The target is a bacterial YCII-related domain-containing protein.

Target sequence: MKYFVVQMTCNEGRAQDVMIYAGEHIKWMLENIPKKMFIAAGPFINEKGEYDDGLCIVRAESREALEEILKTDPFYIRGIRNFTVREWDYHVDEGGYRIDFPPHLAEAWGVTPTPTKERIA

Starting minibinder sequence: DEEDEETAELQREFWERMFALIDEAFEYLLDNDFGEETRDYIDEIVDKLNKASDEYLKEIDKQ

Backbone model:
């Protein structure tokens, strides 16, 4: 399993269509992507405090598998938003580190590796 | 400008409602398996999102 950063950007002139078709997009996100696929999701916030574009952190078997799912997004199908995908070697979150955290990085950073399943609540 | 500020406030209010509903759906999914009852609940949330969108569009048309 791999982790990816997906950035979704509204195409020029399509901001109102984001408002109109938001329900279709959210339904797609909640139904058509397994609940364990989305680790985090939300919009960007611009300097005026306004919501803009979107960001998702996702789990998938491969970039190709992820992109096939992303292409079924109503925003993508309707030409409202596009996406970019970057693989992300995810190691640390507020609950600790992943089970496969490289030991040499843990030593260099002065942390004790604790597998995700063994994190203290 | 005043019209730009009013439109921005309406958009902000819309997104706040939208994300409140989305947060509810995600909190539900943290505790429940993805199944038939979850799909029915998600459909209910999506209906509320569509109503919020319709209300926003109606308010924008008044300008």
């Amino acid at each position: 399993m791999k982790y990816f950063v997906v950035q979704m950007t509204c195409n020029e002139g399509r901001a109102q269509d984001v408002m109109i078709y938001a329900g279709e997009h959210i339904k797609w996100m909640l139904e058509n992507i397994p609940k364990k696929m989305f680790i985090a999701a939300g919009p960007f916030i611009n300097e005026k405090g306004e919501y803009d574009d979107g960001l998702c952190i996702v789990r998938a078997e491969s970039r190709e598998a992820l992109e096939e799912i992303l292409k079924t997004d109503p925003f993508y199908i309707r030409g409202i938003r596009n996406f970019t995908v970057r693989e992300w070697d995810y190691h640390v979150d507020e609950g600790g580190y992943r089970i496969d955290f490289p030991p040499h990085l843990a030593e260099a950073w002065g942390v004790t590796p604790t597998p995700t399943k063994e994190r203290i609540a | 400008d005043e019209e730009d500020e009013e439109t921005a406030e309406l958009q902000r209010e819309f997104w706040e409602r939208m994300f409140a509903l989305i947060d509810e759906a995600f909190e539900y999914l943290l505790d429940n398996d993805f199944g038939e009852e979850t799909r029915d609940y998600i459909d209910e949330i999506v209906d509320k999102l569509n109503k919020a969108s319709d209300e926003y569009l109606k308010e924008i048309d008044k300008q």

All structures and outcomes described here come from computational prediction, and none has been measured experimentally.

The first mutant combines S53D and Y56K in helix 2 of the binder, where S53 hydrogen-bonds to the backbone of target M19 and Y56 packs against the same residue. The modelled interaction gets weaker, and the starting design remains the incumbent. No reliable bound arrangement emerges. Two charges beside a nonpolar methionine may cost both the hydrogen bond and the packing, although the effects of the mutations cannot be separated.

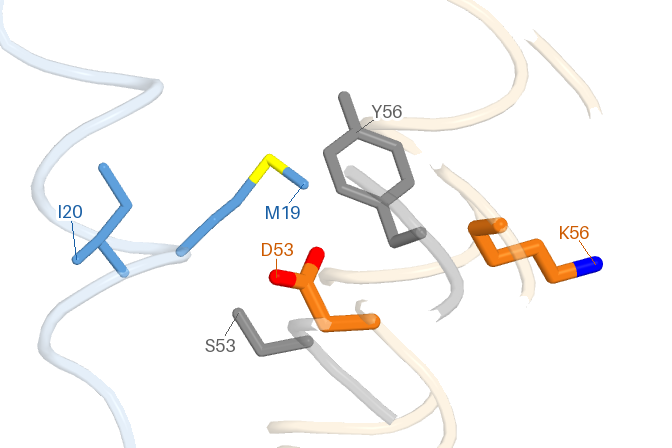
S53D and Y56K near target M19 and I20, with old side chains in gray, new ones in orange and target residues in blue. Throughout, dashed lines are the polar contacts of just the one model drawn; the text counts only contacts that most of the models share.

R17Y and I22F are made together in helix 1. Binder R17 has no consistent contact with the target, while I22 rests on target I26. This mutant is predicted to bind more tightly and becomes the incumbent. Y17 also makes no lasting contact, but F22 spreads across target I26, M29, L30 and I33. Elsewhere, binder R12 and E16 now pack against target Y51, with E16 adding a hydrogen bond. Fuller coverage of a hydrophobic patch is a plausible explanation, though neither mutation is tested alone.

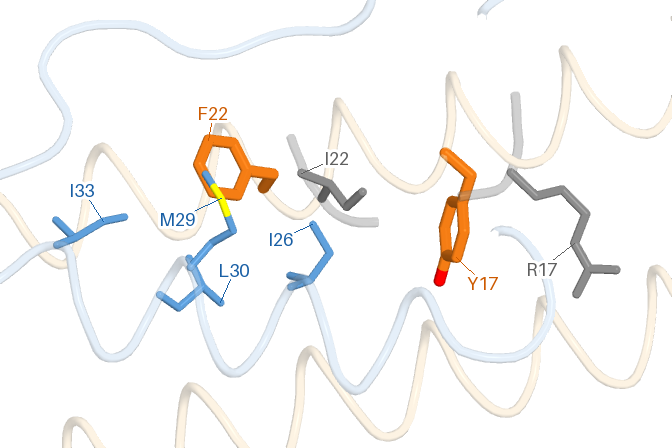
I22F, from the mutant that also carries R17Y, with target I26, M29, L30 and I33.

The next mutant pairs F22I with V46F. The first mutation removes the ring covering target I26, M29, L30 and I33, and the second replaces a helix 2 valine lying against target G23 and K27. The predicted effect is negative, so both are discarded. The model cannot place this binder with confidence. The isoleucine may give up useful packing, and a rigid ring at position 46 may crowd the target helix near G23, but either or both could be responsible.

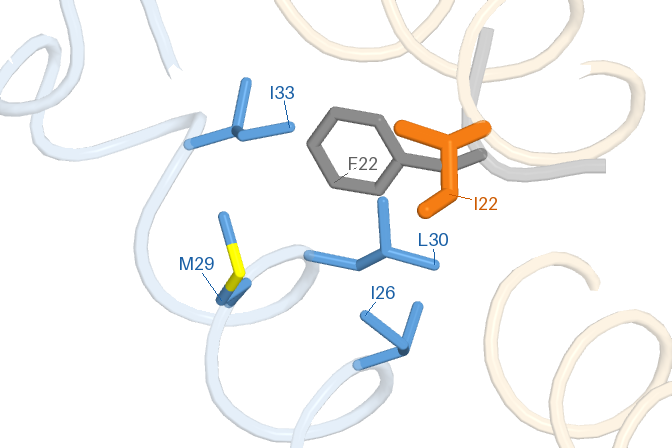
F22I beside target I26, M29, L30 and I33.

L29I alters a leucine late in binder helix 1 that contacts target L30 and I33. The mutation is predicted to be advantageous and is carried forward. I29 keeps the same partners, while contacts between binder R12 and target Y51 and between binder I42 and target E31 disappear. These changes do not explain the gain; isoleucine, which branches closer to the backbone, may simply fit this nonpolar surface better.

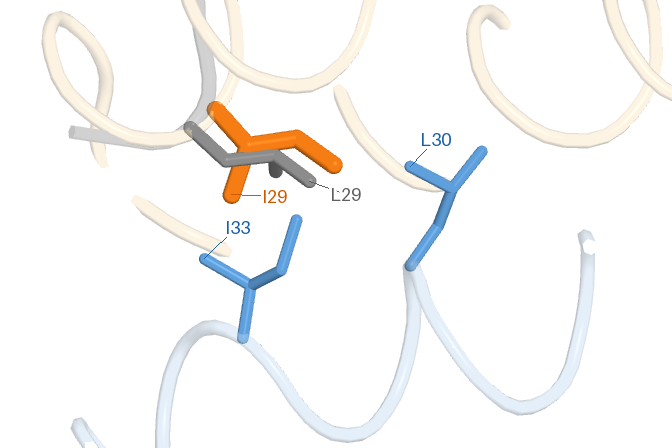
L29I next to target L30 and I33.

Binder A25, in helix 1, presents its methyl group to target L30. Replacing it in A25E is computed to be strongly unfavorable, and the incumbent stands. The mutant has no dependable docked structure. Glutamate is both larger and charged, so it probably crowds the leucine while losing the water that stabilizes its carboxylate.

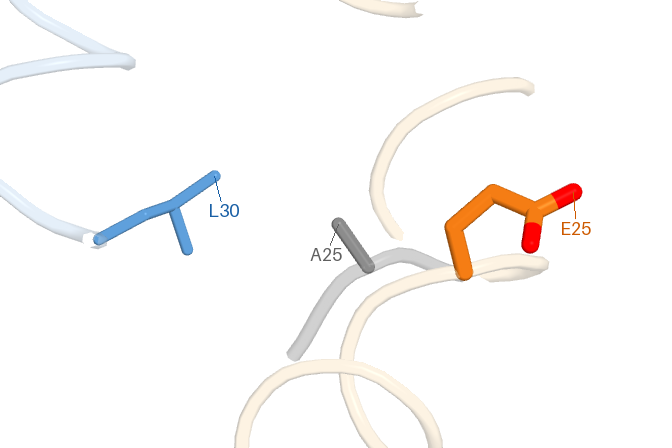
A25E with target L30.

F34H changes a residue in the loop between the binder's helices, where the phenylalanine lies against target E31 and P34. The mutant is predicted to bind more weakly and is not retained. H34 makes no persistent target contact, and a new contact between binder I45 and target L30 does not compensate. Histidine keeps a flat ring but is more polar, which likely makes it a poorer partner for the proline.

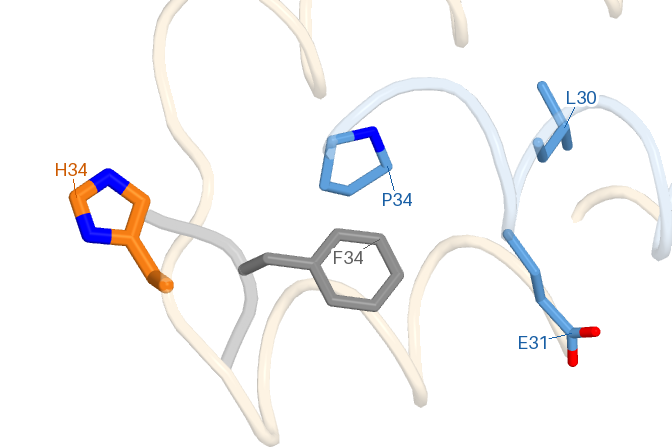
F34H with target L30, E31 and P34.

A25S adds only a hydroxyl group to the binder alanine that touches target L30. The modelled interaction gets weaker, though by less than with glutamate, and alanine stays. S25 still packs against L30, so no lost contact accounts for the decline. Taken together, the two substitutions suggest that polar groups are costly against this leucine. Serine's lower tendency to form helices may also contribute.

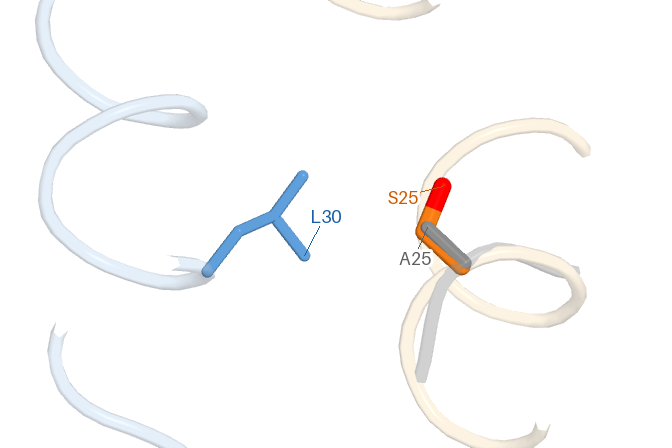
A25S beside target L30.

In binder helix 1, F14 covers target M19 and A22. The mutation F14H is predicted to be highly damaging and is dropped. H14 retains M19 but loses A22. The hydrogen bond from binder E16 to target Y51 also disappears, as does the contact of binder F22 with target I26. A smaller, more polar ring probably seals this hydrophobic site poorly, and the losses elsewhere suggest that F14 helps seat the whole helix.

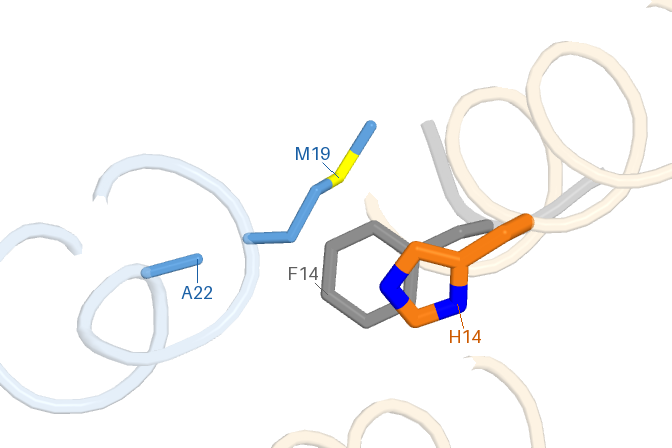
F14H with target M19 and A22.

N50E places a negative charge in binder helix 2, at an asparagine that only grazes target G23. Its predicted effect is negative, leaving the incumbent in place. E50 finds no stable partner on the target. So slight a contact says little about the cause, but an unpaired charge at the edge of the interface may be harder to accommodate than a neutral amide.

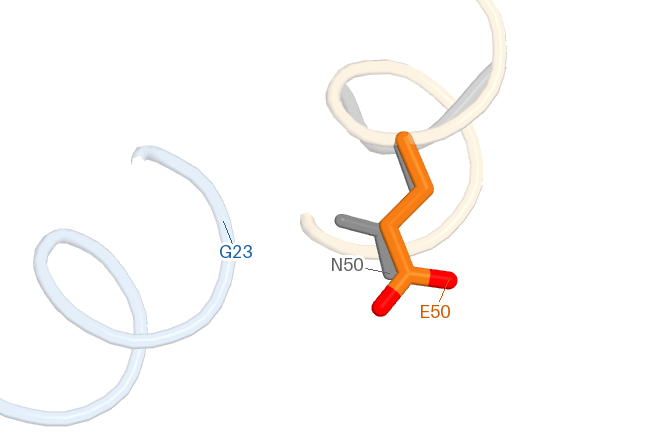
N50E near target G23.

F34I puts an aliphatic side chain in place of the binder's loop phenylalanine, which contacts target E31 and P34. The mutation is predicted to be tolerated, with no clear gain, so the incumbent keeps F34. I34 loses E31 but still packs against P34. Set beside the histidine result, this suggests that nonpolar contact with the proline matters more than an aromatic ring.

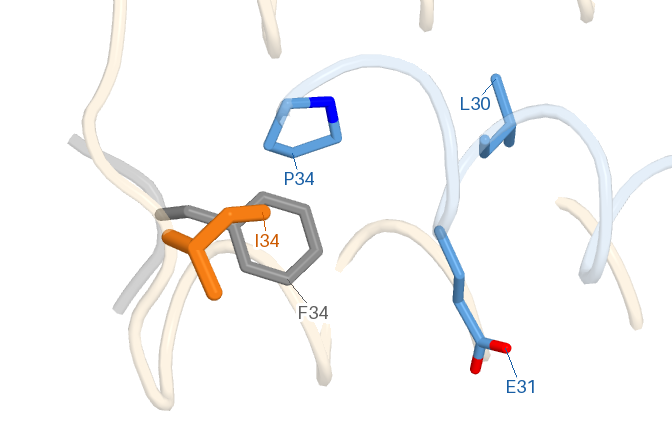
F34I with target L30, E31 and P34.

M18A shortens a methionine in binder helix 1 that lies against target I26. Predicted binding is essentially unchanged, and the mutation is not adopted. A18 only brushes I26, binder F22 loses its contact with I26, and the hydrogen bond between binder E16 and target Y51 is lost. In exchange, binder A8 meets target E50 and binder W15 reaches target A22. The helix appears to resettle with offsetting gains and losses, which implies that M18 is not essential.

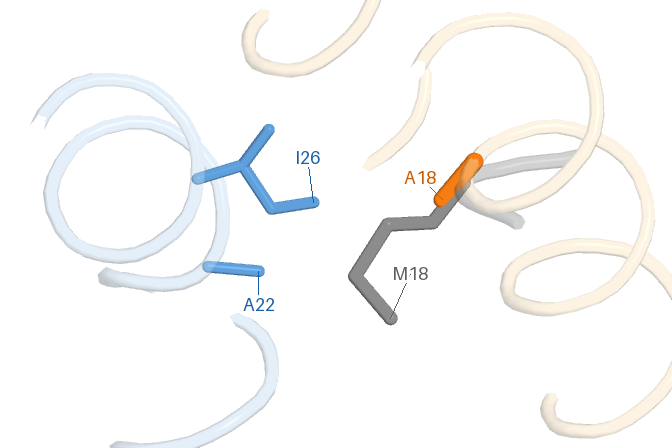
M18A near target A22 and I26.

Toward the end of binder helix 2, L57 contacts target Q16 and I20. With L57F the modelled interaction gets stronger, and this mutant becomes the incumbent. F57 keeps both partners and also reaches target M19. The broader ring probably covers more of the nonpolar surface formed by M19 and I20, joining binder F14, W15 and Y56 around the methionine.

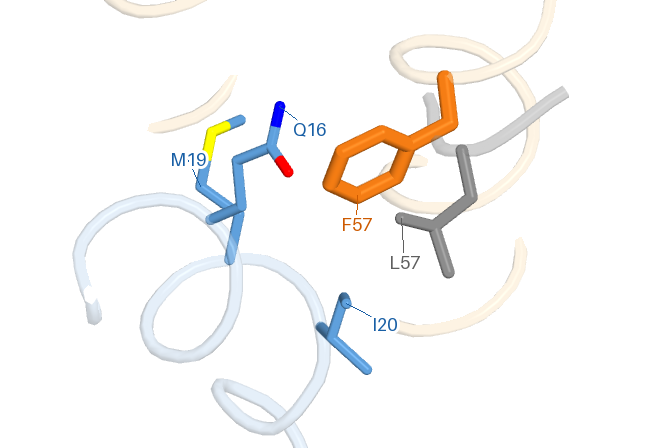
L57F with target Q16, M19 and I20.

L21A truncates a leucine in binder helix 1 that has no regular contact with the target. The mutant is predicted to bind much more weakly, so L21 is kept. A21 likewise forms no lasting contact, and the interface offers no direct explanation. One possibility is that the leucine supports the binder's own fold and holds neighboring side chains in position.

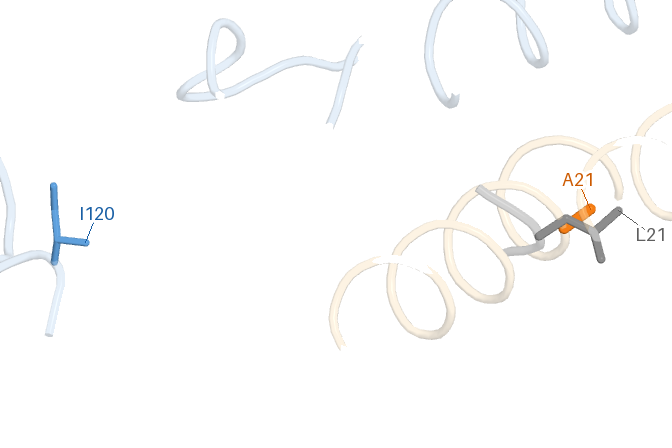
L21A shown with target I120.

Binder I45, in helix 2, lightly touches target I26 and L30. Mutating it in I45K is computed to be unfavorable, and the incumbent is unchanged. K45 makes no consistent target contact, although binder L49 gains one with target A22. Lysine probably suits the margin of this hydrophobic patch poorly, and it may also disturb packing between the binder's helices.

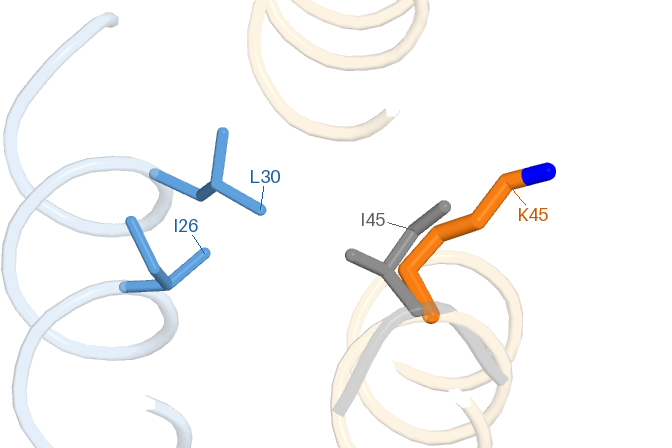
I45K near target I26 and L30.

Another double mutant carries E27N and F57W. Binder E27, in helix 1, does not engage the target consistently, whereas F57 packs against target Q16, M19 and I20. The predicted effect is strongly negative, and neither mutation is kept. N27 forms no stable contact, and W57 holds Q16 and I20 but loses M19. Binder Y56 gains a hydrogen bond to target Q16, while binder E16 loses its bond to target Y51. Tryptophan may be too bulky to sit as phenylalanine does, and asparagine may destabilize the helix; the blame cannot be assigned to either alone.

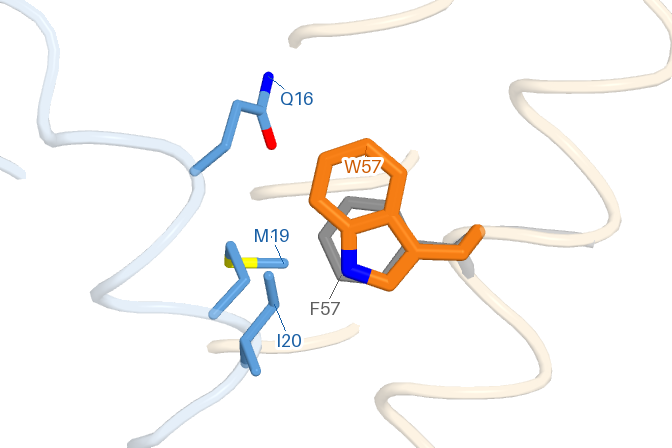
F57W with target Q16, M19 and I20.

D43W replaces an aspartate in binder helix 2 that forms a salt bridge with target K27. The change is computed to be roughly neutral, so the incumbent retains D43. W43 packs against K27 instead. Lysine has a long hydrocarbon stem as well as a charged tip, and contact with an aromatic ring may be worth about as much here as the ion pair.

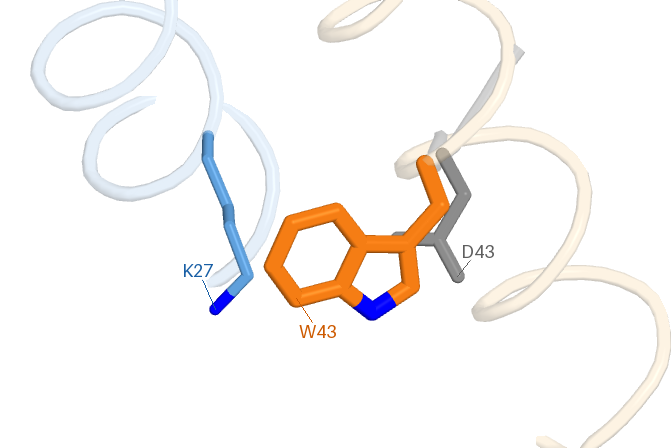
D43W beside target K27.

L49I swaps isomers at a binder helix 2 position that contacts target G23 and I26. This mutant is predicted to bind more tightly and takes over as the incumbent. I49 keeps both contacts and adds target A22. The small side chains of A22 and G23 leave a shallow surface beside I26, which the branching of isoleucine probably matches more closely.

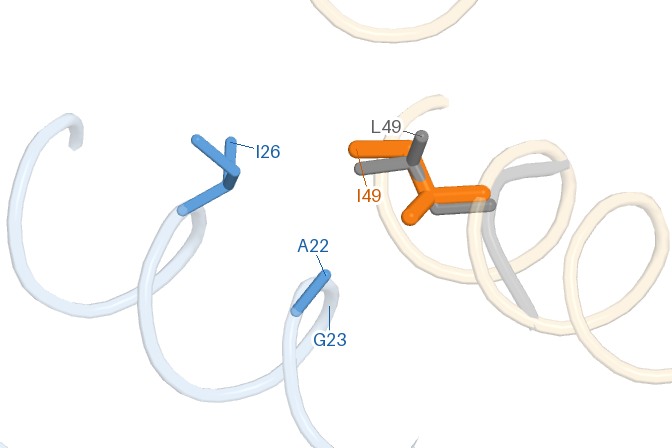
L49I with target A22, G23 and I26.

E16D and V46M are introduced together. Binder E16, in helix 1, packs against and hydrogen-bonds to target Y51, while V46, in helix 2, contacts target G23 and K27. The pair is predicted to be tolerated but offers no clear advantage, and it is not carried forward. The shorter D16 only skims Y51 and loses the hydrogen bond. M46 keeps G23 and K27 and extends to target E24, while binder I42 and I45 gain contacts with target E31 and L30, respectively. The extra packing may offset the lost bond, or both mutations may matter little.

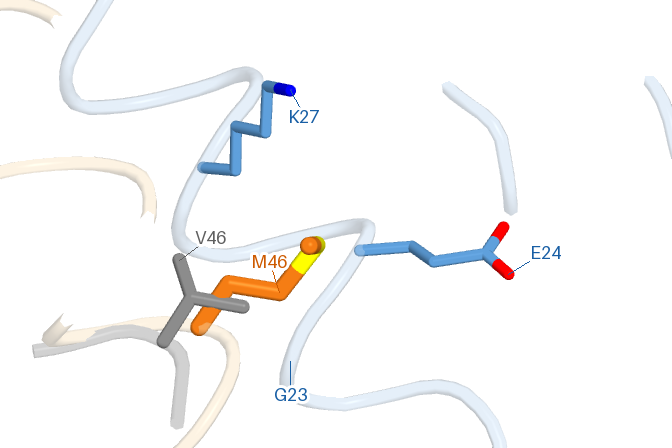
V46M with target G23, E24 and K27.

The best design overall is the incumbent established by L49I, which carries R17Y, I22F, L29I, L49I and L57F. Its interface is modelled with confidence, and its predicted binding is far stronger than that of the starting design.

Final minibinder sequence: DEEDEETAELQREFWEYMFALFDEAFEYILDNDFGEETRDYIDEIVDKINKASDEYFKEIDKQ

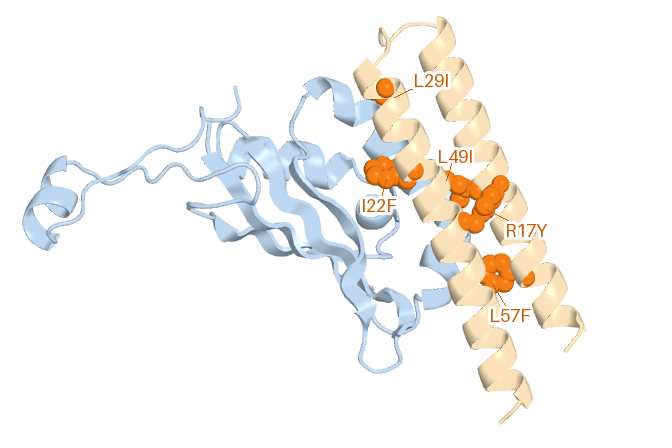
The whole final complex, with the target in pale blue, the binder in pale orange and side chains that differ from the start as orange spheres.

The predictions favor a binder that covers the target's helical surface from Q16 to P34 with closely fitted nonpolar side chains. Around target M19, I20 and A22, they favor phenylalanine at binder positions 14 and 57, accompanied by Q11, W15, Y56 and a hydrogen bond from S53 to the M19 backbone. In the middle, isoleucine at binder position 49 suits target A22, G23 and I26. The patch formed by target I26, M29, L30 and I33 is served by alanine at binder position 25, isoleucine at 29 and phenylalanine at 22, though the last is only tested alongside other mutations. Target P34 accepts either phenylalanine or isoleucine at binder position 34. Binder W15 and F19 pack against target Y51, with F19 also reaching target P43.

The models are more permissive at binder position 18, which tolerates alanine, and at 43, where a salt bridge or aromatic packing serves target K27 about equally. The hydrogen bond from binder E16 to target Y51 can be lost without net cost in some mutants. The predictions disfavor polar or charged replacements at binder positions 14, 25, 34, 45 and 50, as well as shortening L21 despite its lack of steady target contact. Charges at 53 and 56, phenylalanine at 46 and tryptophan at 57 also warrant caution, although that evidence comes only from double mutants.